Our starting design is an antibody Fv that sits, mostly by way of its light chain, against a helix and a neighbouring strand of an ACT domain-containing protein from a Clostridiales bacterium.

Target: MNTILAIKVDGRTSNAVHVQEILTKFGCNIKARVGFHEASADHCAMDGIIILQLFGEEDIAKVMHKELDKLEGVSPKIIEF

Starting design: VH: EVQLVESGGGLVQPGGSLRLSCAASGFTFSNYKMHWVRQAPGKGLEWVGLIDTKSGTTIYDPKFQDRATISADNSKNTAYLQMNSLRAEDTAVYYCARQHKYRFDYWGQGTLVTVSS VL: DIQMTQSPSSLSASVGDRVTITCRASRDISFYLNWYQQKPGKAPKVLIYYEDVLEEGVPSRFSGSGSGTDYTLTISSLQPEDFATYYCLQVYNTPWTFGQGTKVEIK

Predicted complex (target, then binder):
């Protein structure tokens, strides 16, 4: 299954912890995870991008998207090939 | 209270230009993408394009790419639509709309542009 | 560009009827589908986004369903204030594209 969920996190949001909580909740459905952040070695990340390869039922991506989309400063996007 | 107010409509001759304004209030303007949507009389809705007010990035429907320019002045909380080379089919009510996540949660009242033929 | 085909173009119904309106996308849009309601002389307002999420303040008689290319708006019991034109909008990719609209009229 090649469902990709991209998550952009605004570096100024207080919701980064809640993103991690959601990822933990769906941990069994995450086949691969790659994170990017814009921080240099000498300052905190301002924005972050997380790319997930999802595993499981078709509606998992939809449910994760809904939960993430409720968070201010968090922008999920499903990518279908 | 979120408000969007379009202005600048009116009668324009074919080949002319228009510049519409969308004055925004009640929210932090630079946190939202602003869109232009138009509707010819008795017809459906048609997406024109958007501006990301934070970055200044614009995206247009290709049919308008050569004649439309969307801009914003964040100091005035105002988005603009400039259209050139107007034709009769450009007669429409022009709306601005605020994008929240993946939807238009607020719209202006629209401004009518009439291109006489 | 993603084409949206909305059907029917118009329908007549009575208060209390169950009404369904469909949209078909020219490709998979992965639930990135909104429904808007427009009354004459007014701007549209969003009813449903991301296929089945009800906008705050919208009555629960409105619901969305579908997946892939095929999506449906349902009004479970039509009320007098629901006579309007309804549009779907895909927000998967730019340009964002509307269906051509469905006018719901009193029988």
């Amino acid at each position: 299954m090649n469902t990709i969920l991209a998550i952009k996190v605004d570096g100024r949001t207080s919701n980064a912890v809640h993103v991690q909580e959601i990822l933990t909740k769906f941990g069994c459905n995450i086949k691969a995870r790659v994170g990017f952040h814009e921080a240099s070695a000498d300052h905190c990340a301002m924005d972050g991008i997380i790319i997930l390869q999802l595993f499981g039922e078709e509606d998992i991506a939809k449910v994760m998207h809904k939960e993430l989309d409720k968070l201010e400063g968090v922008s999920p996007k499903i990518i279908e090939f | 209270e979120v408000q969007l107010v379009e202005s600048g409509g009116g009668l324009v001759q074919p080949g002319g230009s228009l510049r519409l304004s969308c004055a925004a209030s009640g929210f932090t303007f630079s946190n939202y993408k602003m869109h232009w949507v138009r509707q010819a009389p008795g017809k459906g809705l048609e997406w024109v394009g958007l501006i990301d007010t934070k970055s200044g990035t614009t995206i247009y429907d290709p049919k308008f790419q050569d004649r439309a320019t969307i801009s914003a002045d964040n100091s005035k909380n105002t988005a603009y639509l400039q259209m050139n080379s107007l034709r009769a089919e450009d007669t429409a009510v022009y709306y601005c709309a605020r994008q929240h996540k993946y939807r238009f949660d607020y719209w202006g009242q629209g401004t009518l542009v009439t291109v006489s033929s | 560009d993603i084409q949206m085909t909305q059907s029917p173009s118009s329908l007549s119904a009575s208060v209390g009827d169950r009404v369904t309106i469909t949209c078909r996308a020219s490709r998979d849009i992965s639930f990135y589908l909104n429904w808007y309601q427009q009354k004459p002389g007014k701007a549209p307002k969003v009813l449903i986004y991301y296929e089945d999420v009800l906008e705050e303040g919208v009555p629960s008689r409105f619901s969305g369903s579908g997946s892939g290319t095929d999506y449906t708006l349902t009004i479970s019991s039509l009320q007098p204030e629901d006579f309007a034109t309804y549009y779907c909008l895909q927000v998967y990719n730019t340009p964002w594209t509307f269906g051509q609209g469905t006018k719901v009229e009193i029988k």

Numbering runs sequentially along each chain. Every structure and outcome here comes from computational prediction, with nothing measured.

The target's helix presents K62, H65, K66 and D69, and its strand presents P76, K77 and I78. Light-chain E51 and D52 meet the helix lysines, while light-chain F31, Y32 and Y50 and heavy-chain Y102 supply aromatic packing. Heavy-chain K101 hydrogen-bonds to the backbone of target D69, L71 and V74.

We begin with light-chain Y32F in CDR-L1 and Y50F in CDR-L2, a pair predicted to be very harmful. Y32 hydrogen-bonds to target H65 and the I78 backbone, and Y50 lies against target K62, H65 and K66. With both hydroxyls gone, the Fv finds no reliable placement, though this mutant alone cannot tell us which loss matters.

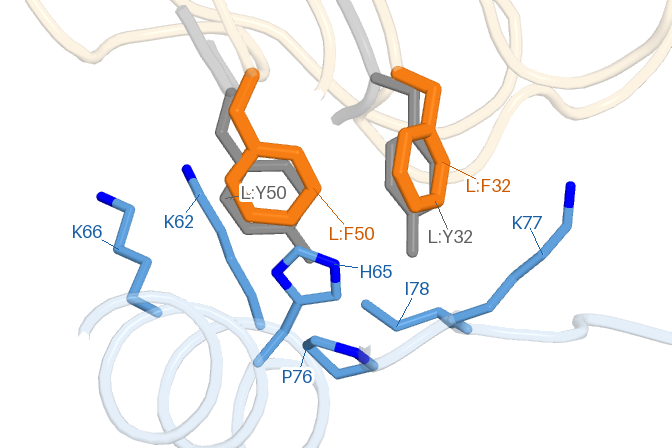
Light-chain Y32F and Y50F near target K62, H65, K66 and I78, with old side chains gray, new ones orange and target residues blue. Each close-up shows one of several predicted models, with close polar atoms joined by dashes; the text goes by what most predictions agree on, which may be fewer bonds.

Next, heavy-chain Y102W in CDR-H3 comes with light-chain Y49K in the framework, and we expect a much weaker binder. Y102 rests on target H65 and hydrogen-bonds to the P76 backbone, whereas Y49 only grazes target D69. The mutant's position is uncertain, so we cannot separate the bulkier ring from the added charge.

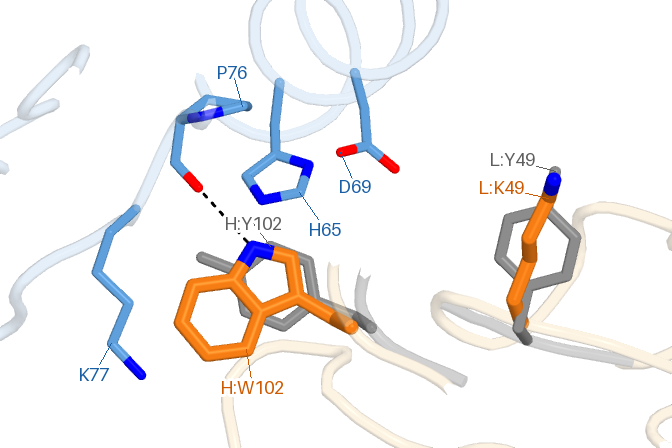
Heavy-chain Y102W and light-chain Y49K near target H65, D69, P76 and K77.

Light-chain Y50F on its own is predicted to be beneficial. Phenylalanine keeps the packing on target K62, H65 and K66, and light-chain S30 now reaches target I78. A plain ring seems to suit the hydrocarbon stems of those lysines, which points to Y32F as the likely trouble in our first mutant. This becomes the running best.

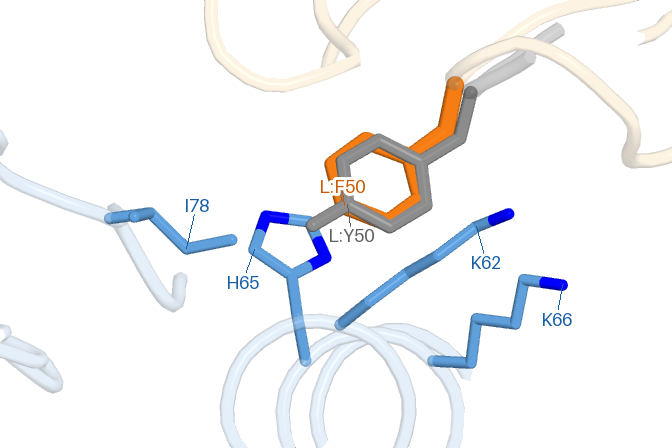
Light-chain Y50F among target K62, H65, K66 and I78.

Heavy-chain Y102R gives a poorer predicted binder. The tyrosine's packing on target H65 and P76 disappears, as does its backbone hydrogen bond. Arginine still touches target K77, but sets one positive charge beside another. A new hydrogen bond from light-chain N93 to that lysine apparently cannot compensate.

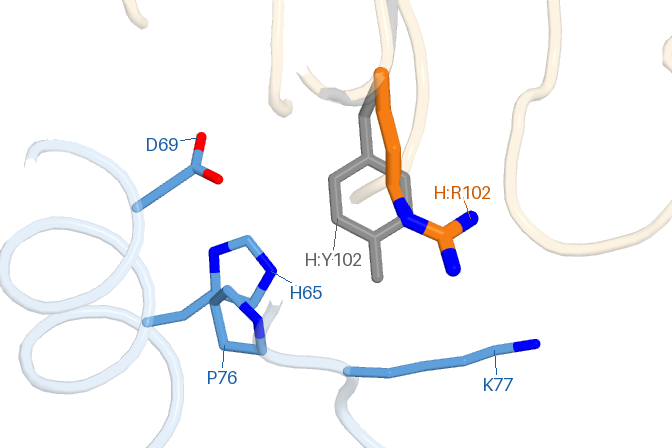
Heavy-chain Y102R beside target H65, P76 and K77.

In CDR-H2, heavy-chain T53P is predicted to be neutral. Neither threonine nor proline makes lasting contact with the target, which may be why it matters so little. We keep the threonine.

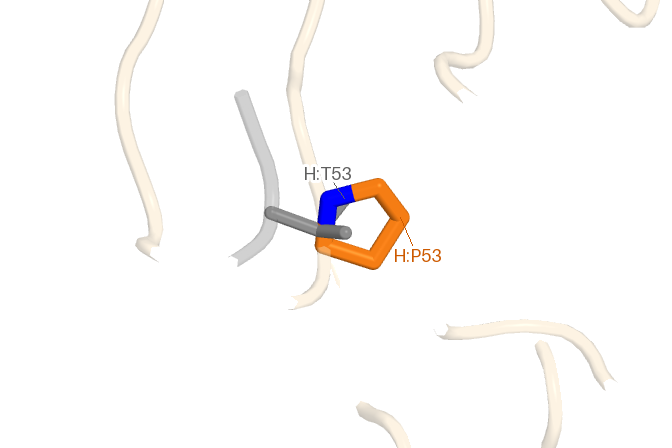
Heavy-chain T53P, with no target residue close enough to draw.

Now combine heavy-chain K54E, also in CDR-H2, with the light-chain reversion F50Y, and the result is expected to be a weaker binder. K54 forms a salt bridge with target D10 while sitting near the like charge of R12. Glutamate gives up that bridge and merely brushes R12. Y50 packs much as F50 does, but light-chain S30 loses target I78. The reversion undoes an earlier gain, so the cost of K54E itself is unclear.

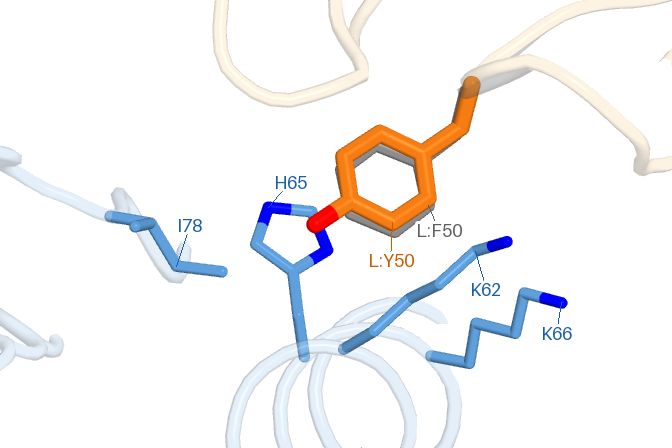
Light-chain F50Y against target K62, H65, K66 and I78.

Light-chain F31L in CDR-L1 and V53F in CDR-L2 are together predicted to be strongly deleterious. F31 leans on target K62 and V53 on target K66, and after the edits no dependable complex emerges. Losing one ring may loosen the fit, or adding the other may crowd it.

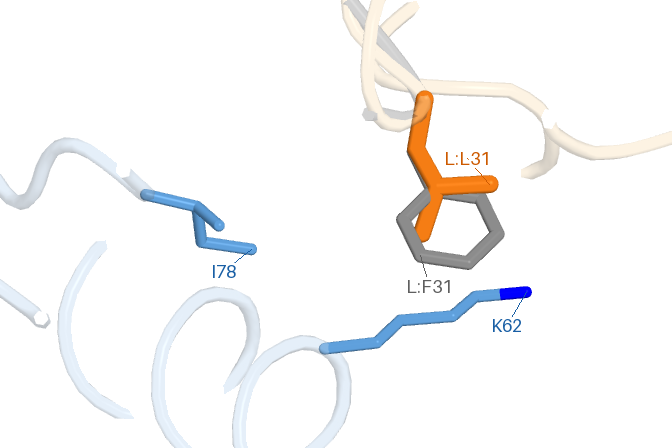
Light-chain F31L near target K62 and I78.

With light-chain D52Q in CDR-L2, we get a much poorer predicted binder. Aspartate forms salt bridges with target K62 and K66, while uncharged glutamine hardly reaches either. Light-chain V53 also loses its packing on target K66, and heavy-chain K101 its packing on target D69. The charge pairing seems to steady the surrounding interface too.

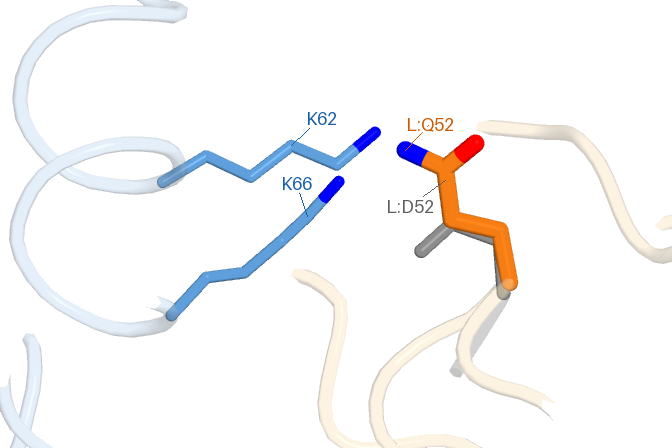
Light-chain D52Q facing target K62 and K66.

Heavy-chain Y102G is predicted to be very harmful. Glycine removes the side chain that touches target H65, P76 and K77, and the Fv has no convincing placement. Lost contact could be responsible, as could a more flexible CDR-H3.

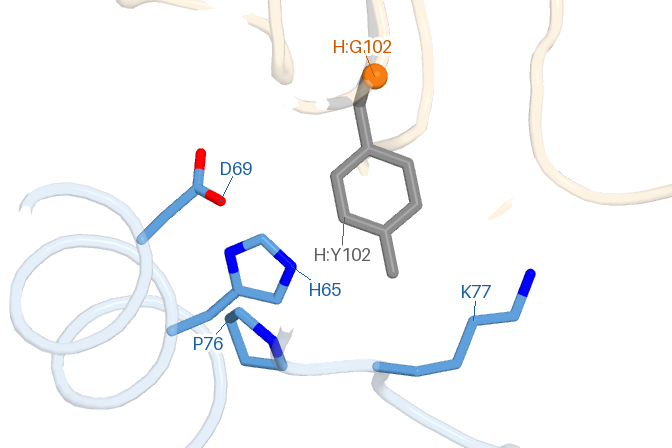
Heavy-chain Y102G, laid onto the earlier design's pose, near target H65, P76 and K77.

Take light-chain E51D in CDR-L2 with Y92N in CDR-L3, and we expect a stronger binder. The shorter aspartate keeps the salt bridge to target K62 and now packs against it as well. Position 92 hydrogen-bonds to target K77 through its own backbone, which asparagine preserves. A snugger fit at K62 is a plausible explanation, but neither edit is tested alone. Both join the running best.

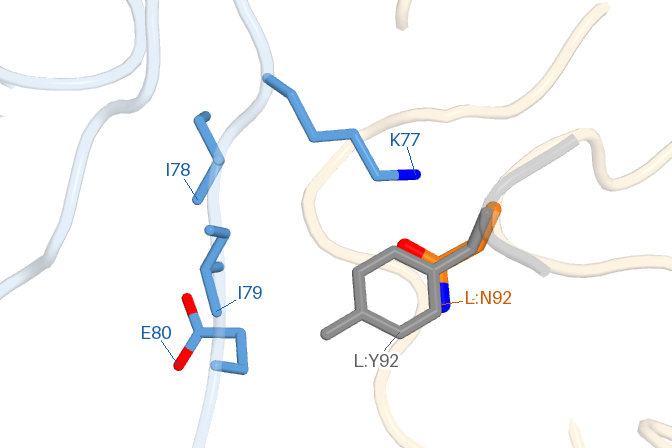
Light-chain Y92N beside target K77, I78, I79 and E80.

Light-chain F50Y returns, this time with light-chain D52G, and the mutant is predicted to be strongly deleterious. F50 by now touches target I78 as well as the helix, and D52 holds target K62 and K66. No reliable arrangement survives. Given D52Q, the missing charge is a likely contributor, on top of the restored hydroxyl.

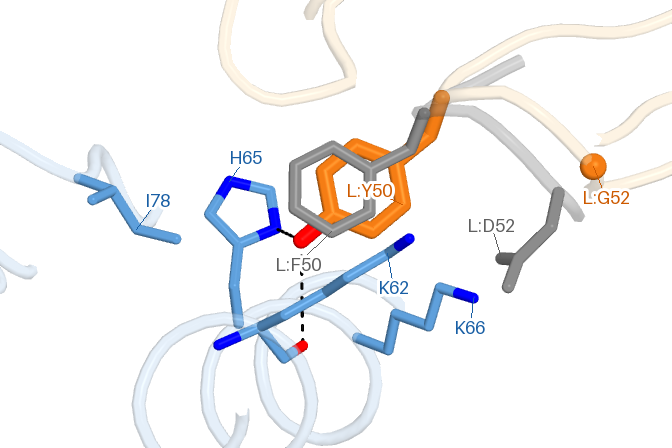
Light-chain F50Y and D52G near target K62, H65, K66 and I78.

Heavy-chain Y102L with light-chain F50S makes a far poorer predicted binder. Leucine keeps no regular contact with the target. Serine exchanges the ring's broad packing for a hydrogen bond from its backbone to target K66. Light-chain F31 picks up target H65 and I78 while light-chain S30 loses I78, suggesting a rearrangement that fails to replace the lost packing.

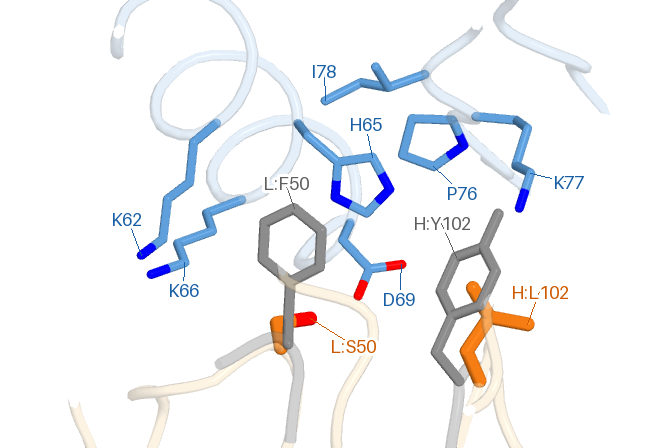
Light-chain F50S and heavy-chain Y102L near target K62, H65, K66, P76 and I78.

Pairing light-chain S30R in CDR-L1 with light-chain D52S is expected to give a much weaker binder. The small S30 fits against target I78, and serine at 52 cannot form salt bridges with the target's lysines. The mutant's placement is again uncertain. The lost charge might be enough to explain this, so we learn little about the arginine.

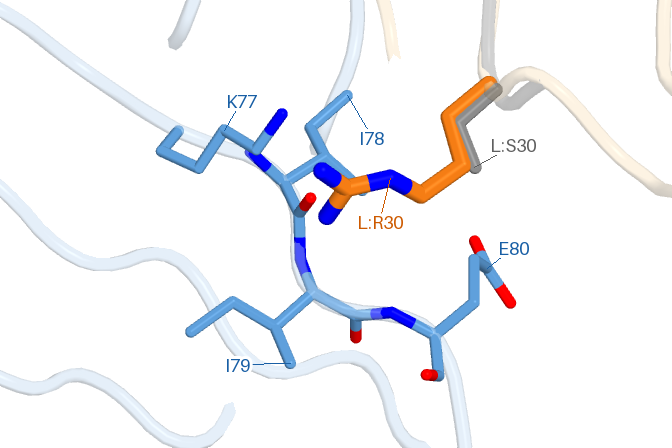
Light-chain S30R, laid onto the earlier design's pose, near target K77, I78 and E80.

Heavy-chain Y102N together with light-chain D28G in CDR-L1 is predicted to be helpful. Asparagine only skims target H65 and loses the hydrogen bond to the P76 backbone, while glycine gives up a faint contact with target E80. Those contacts do not explain the gain. Removing an acid near E80 might ease repulsion, but we cannot credit either edit alone. We do learn that position 102 need not be aromatic here, and both edits enter the running best.

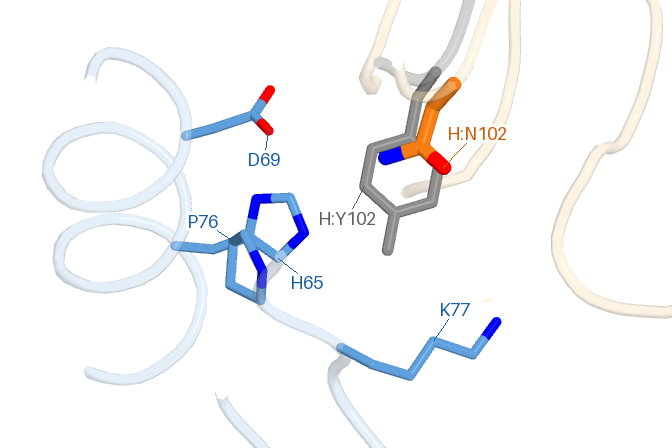
Heavy-chain Y102N near target H65, P76 and K77.

Light-chain Y32L is predicted to be very harmful. Tyrosine packs on target H65, K77 and I78 and hydrogen-bonds to H65 and the I78 backbone. Leucine, with neither ring nor hydroxyl, retains only a glancing contact with K77. Light-chain F31 gains target I78 as light-chain F50 loses it. Taken with the first mutant, this suggests the site wants both packing and hydrogen bonding.

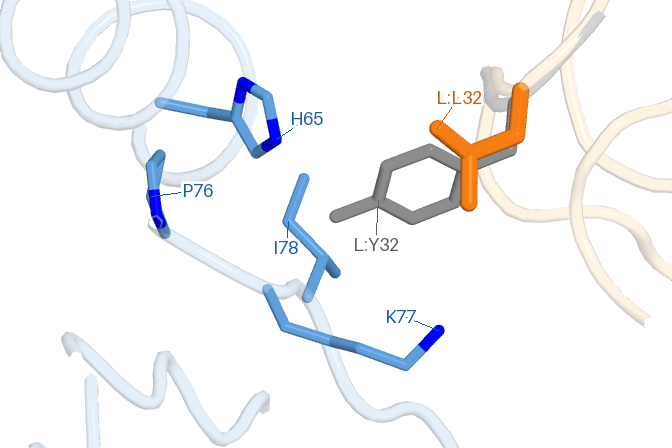
Light-chain Y32L beside target H65, P76, K77 and I78.

For light-chain D52R, we expect a far weaker binder. Arginine packs against target K62, but the salt bridges to K62 and K66 give way to like charges side by side. As with the other replacements here, losing the negative charge probably accounts for much of the damage.

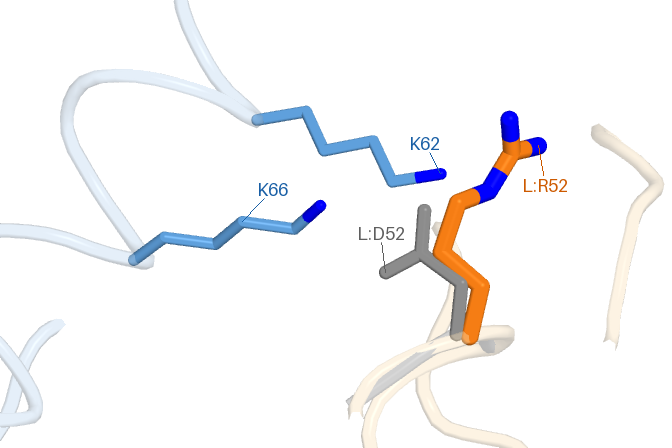
Light-chain D52R facing target K62 and K66.

The best design overall carries light-chain D28G, Y50F, E51D and Y92N with heavy-chain Y102N. It is a far better predicted binder than the start, with a confidently modelled interface.

Final design: VH: EVQLVESGGGLVQPGGSLRLSCAASGFTFSNYKMHWVRQAPGKGLEWVGLIDTKSGTTIYDPKFQDRATISADNSKNTAYLQMNSLRAEDTAVYYCARQHKNRFDYWGQGTLVTVSS VL: DIQMTQSPSSLSASVGDRVTITCRASRGISFYLNWYQQKPGKAPKVLIYFDDVLEEGVPSRFSGSGSGTDYTLTISSLQPEDFATYYCLQVNNTPWTFGQGTKVEIK

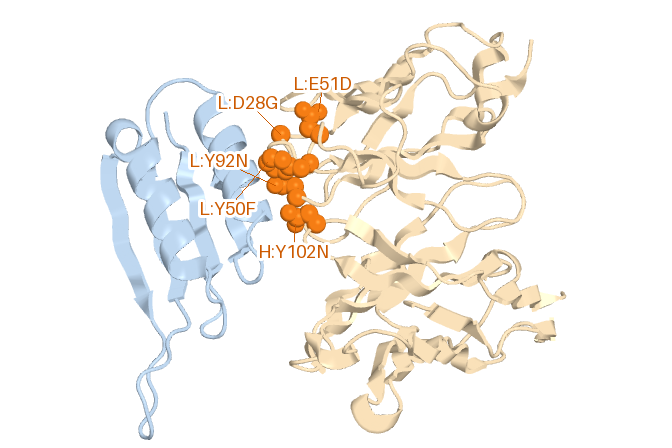
The final complex, with the target pale blue, the binder pale orange and side chains that differ from the start as orange spheres.

So what does this target want? The predictions favor acids facing its K62 and K66, supplied by light-chain D52 and D51, with light-chain F31, F50 and V53 packing along those lysines. They prefer phenylalanine at light-chain 50, but tyrosine at light-chain 32, whose hydrogen bonds link the target's helix and strand.

Around that core, heavy-chain K101 grips the target's backbone and forms a salt bridge with D69, though it is never varied. Light-chain S30 meets target I78 and E80, and the backbone of light-chain N92 meets target K77. Heavy-chain 102 has no simple rule: tyrosine serves, as does asparagine in the company of light-chain G28, while arginine and glycine fare poorly. Above all, the predictions argue against neutralizing or reversing the charge of light-chain D52, or stripping light-chain Y32 of its ring or hydroxyl.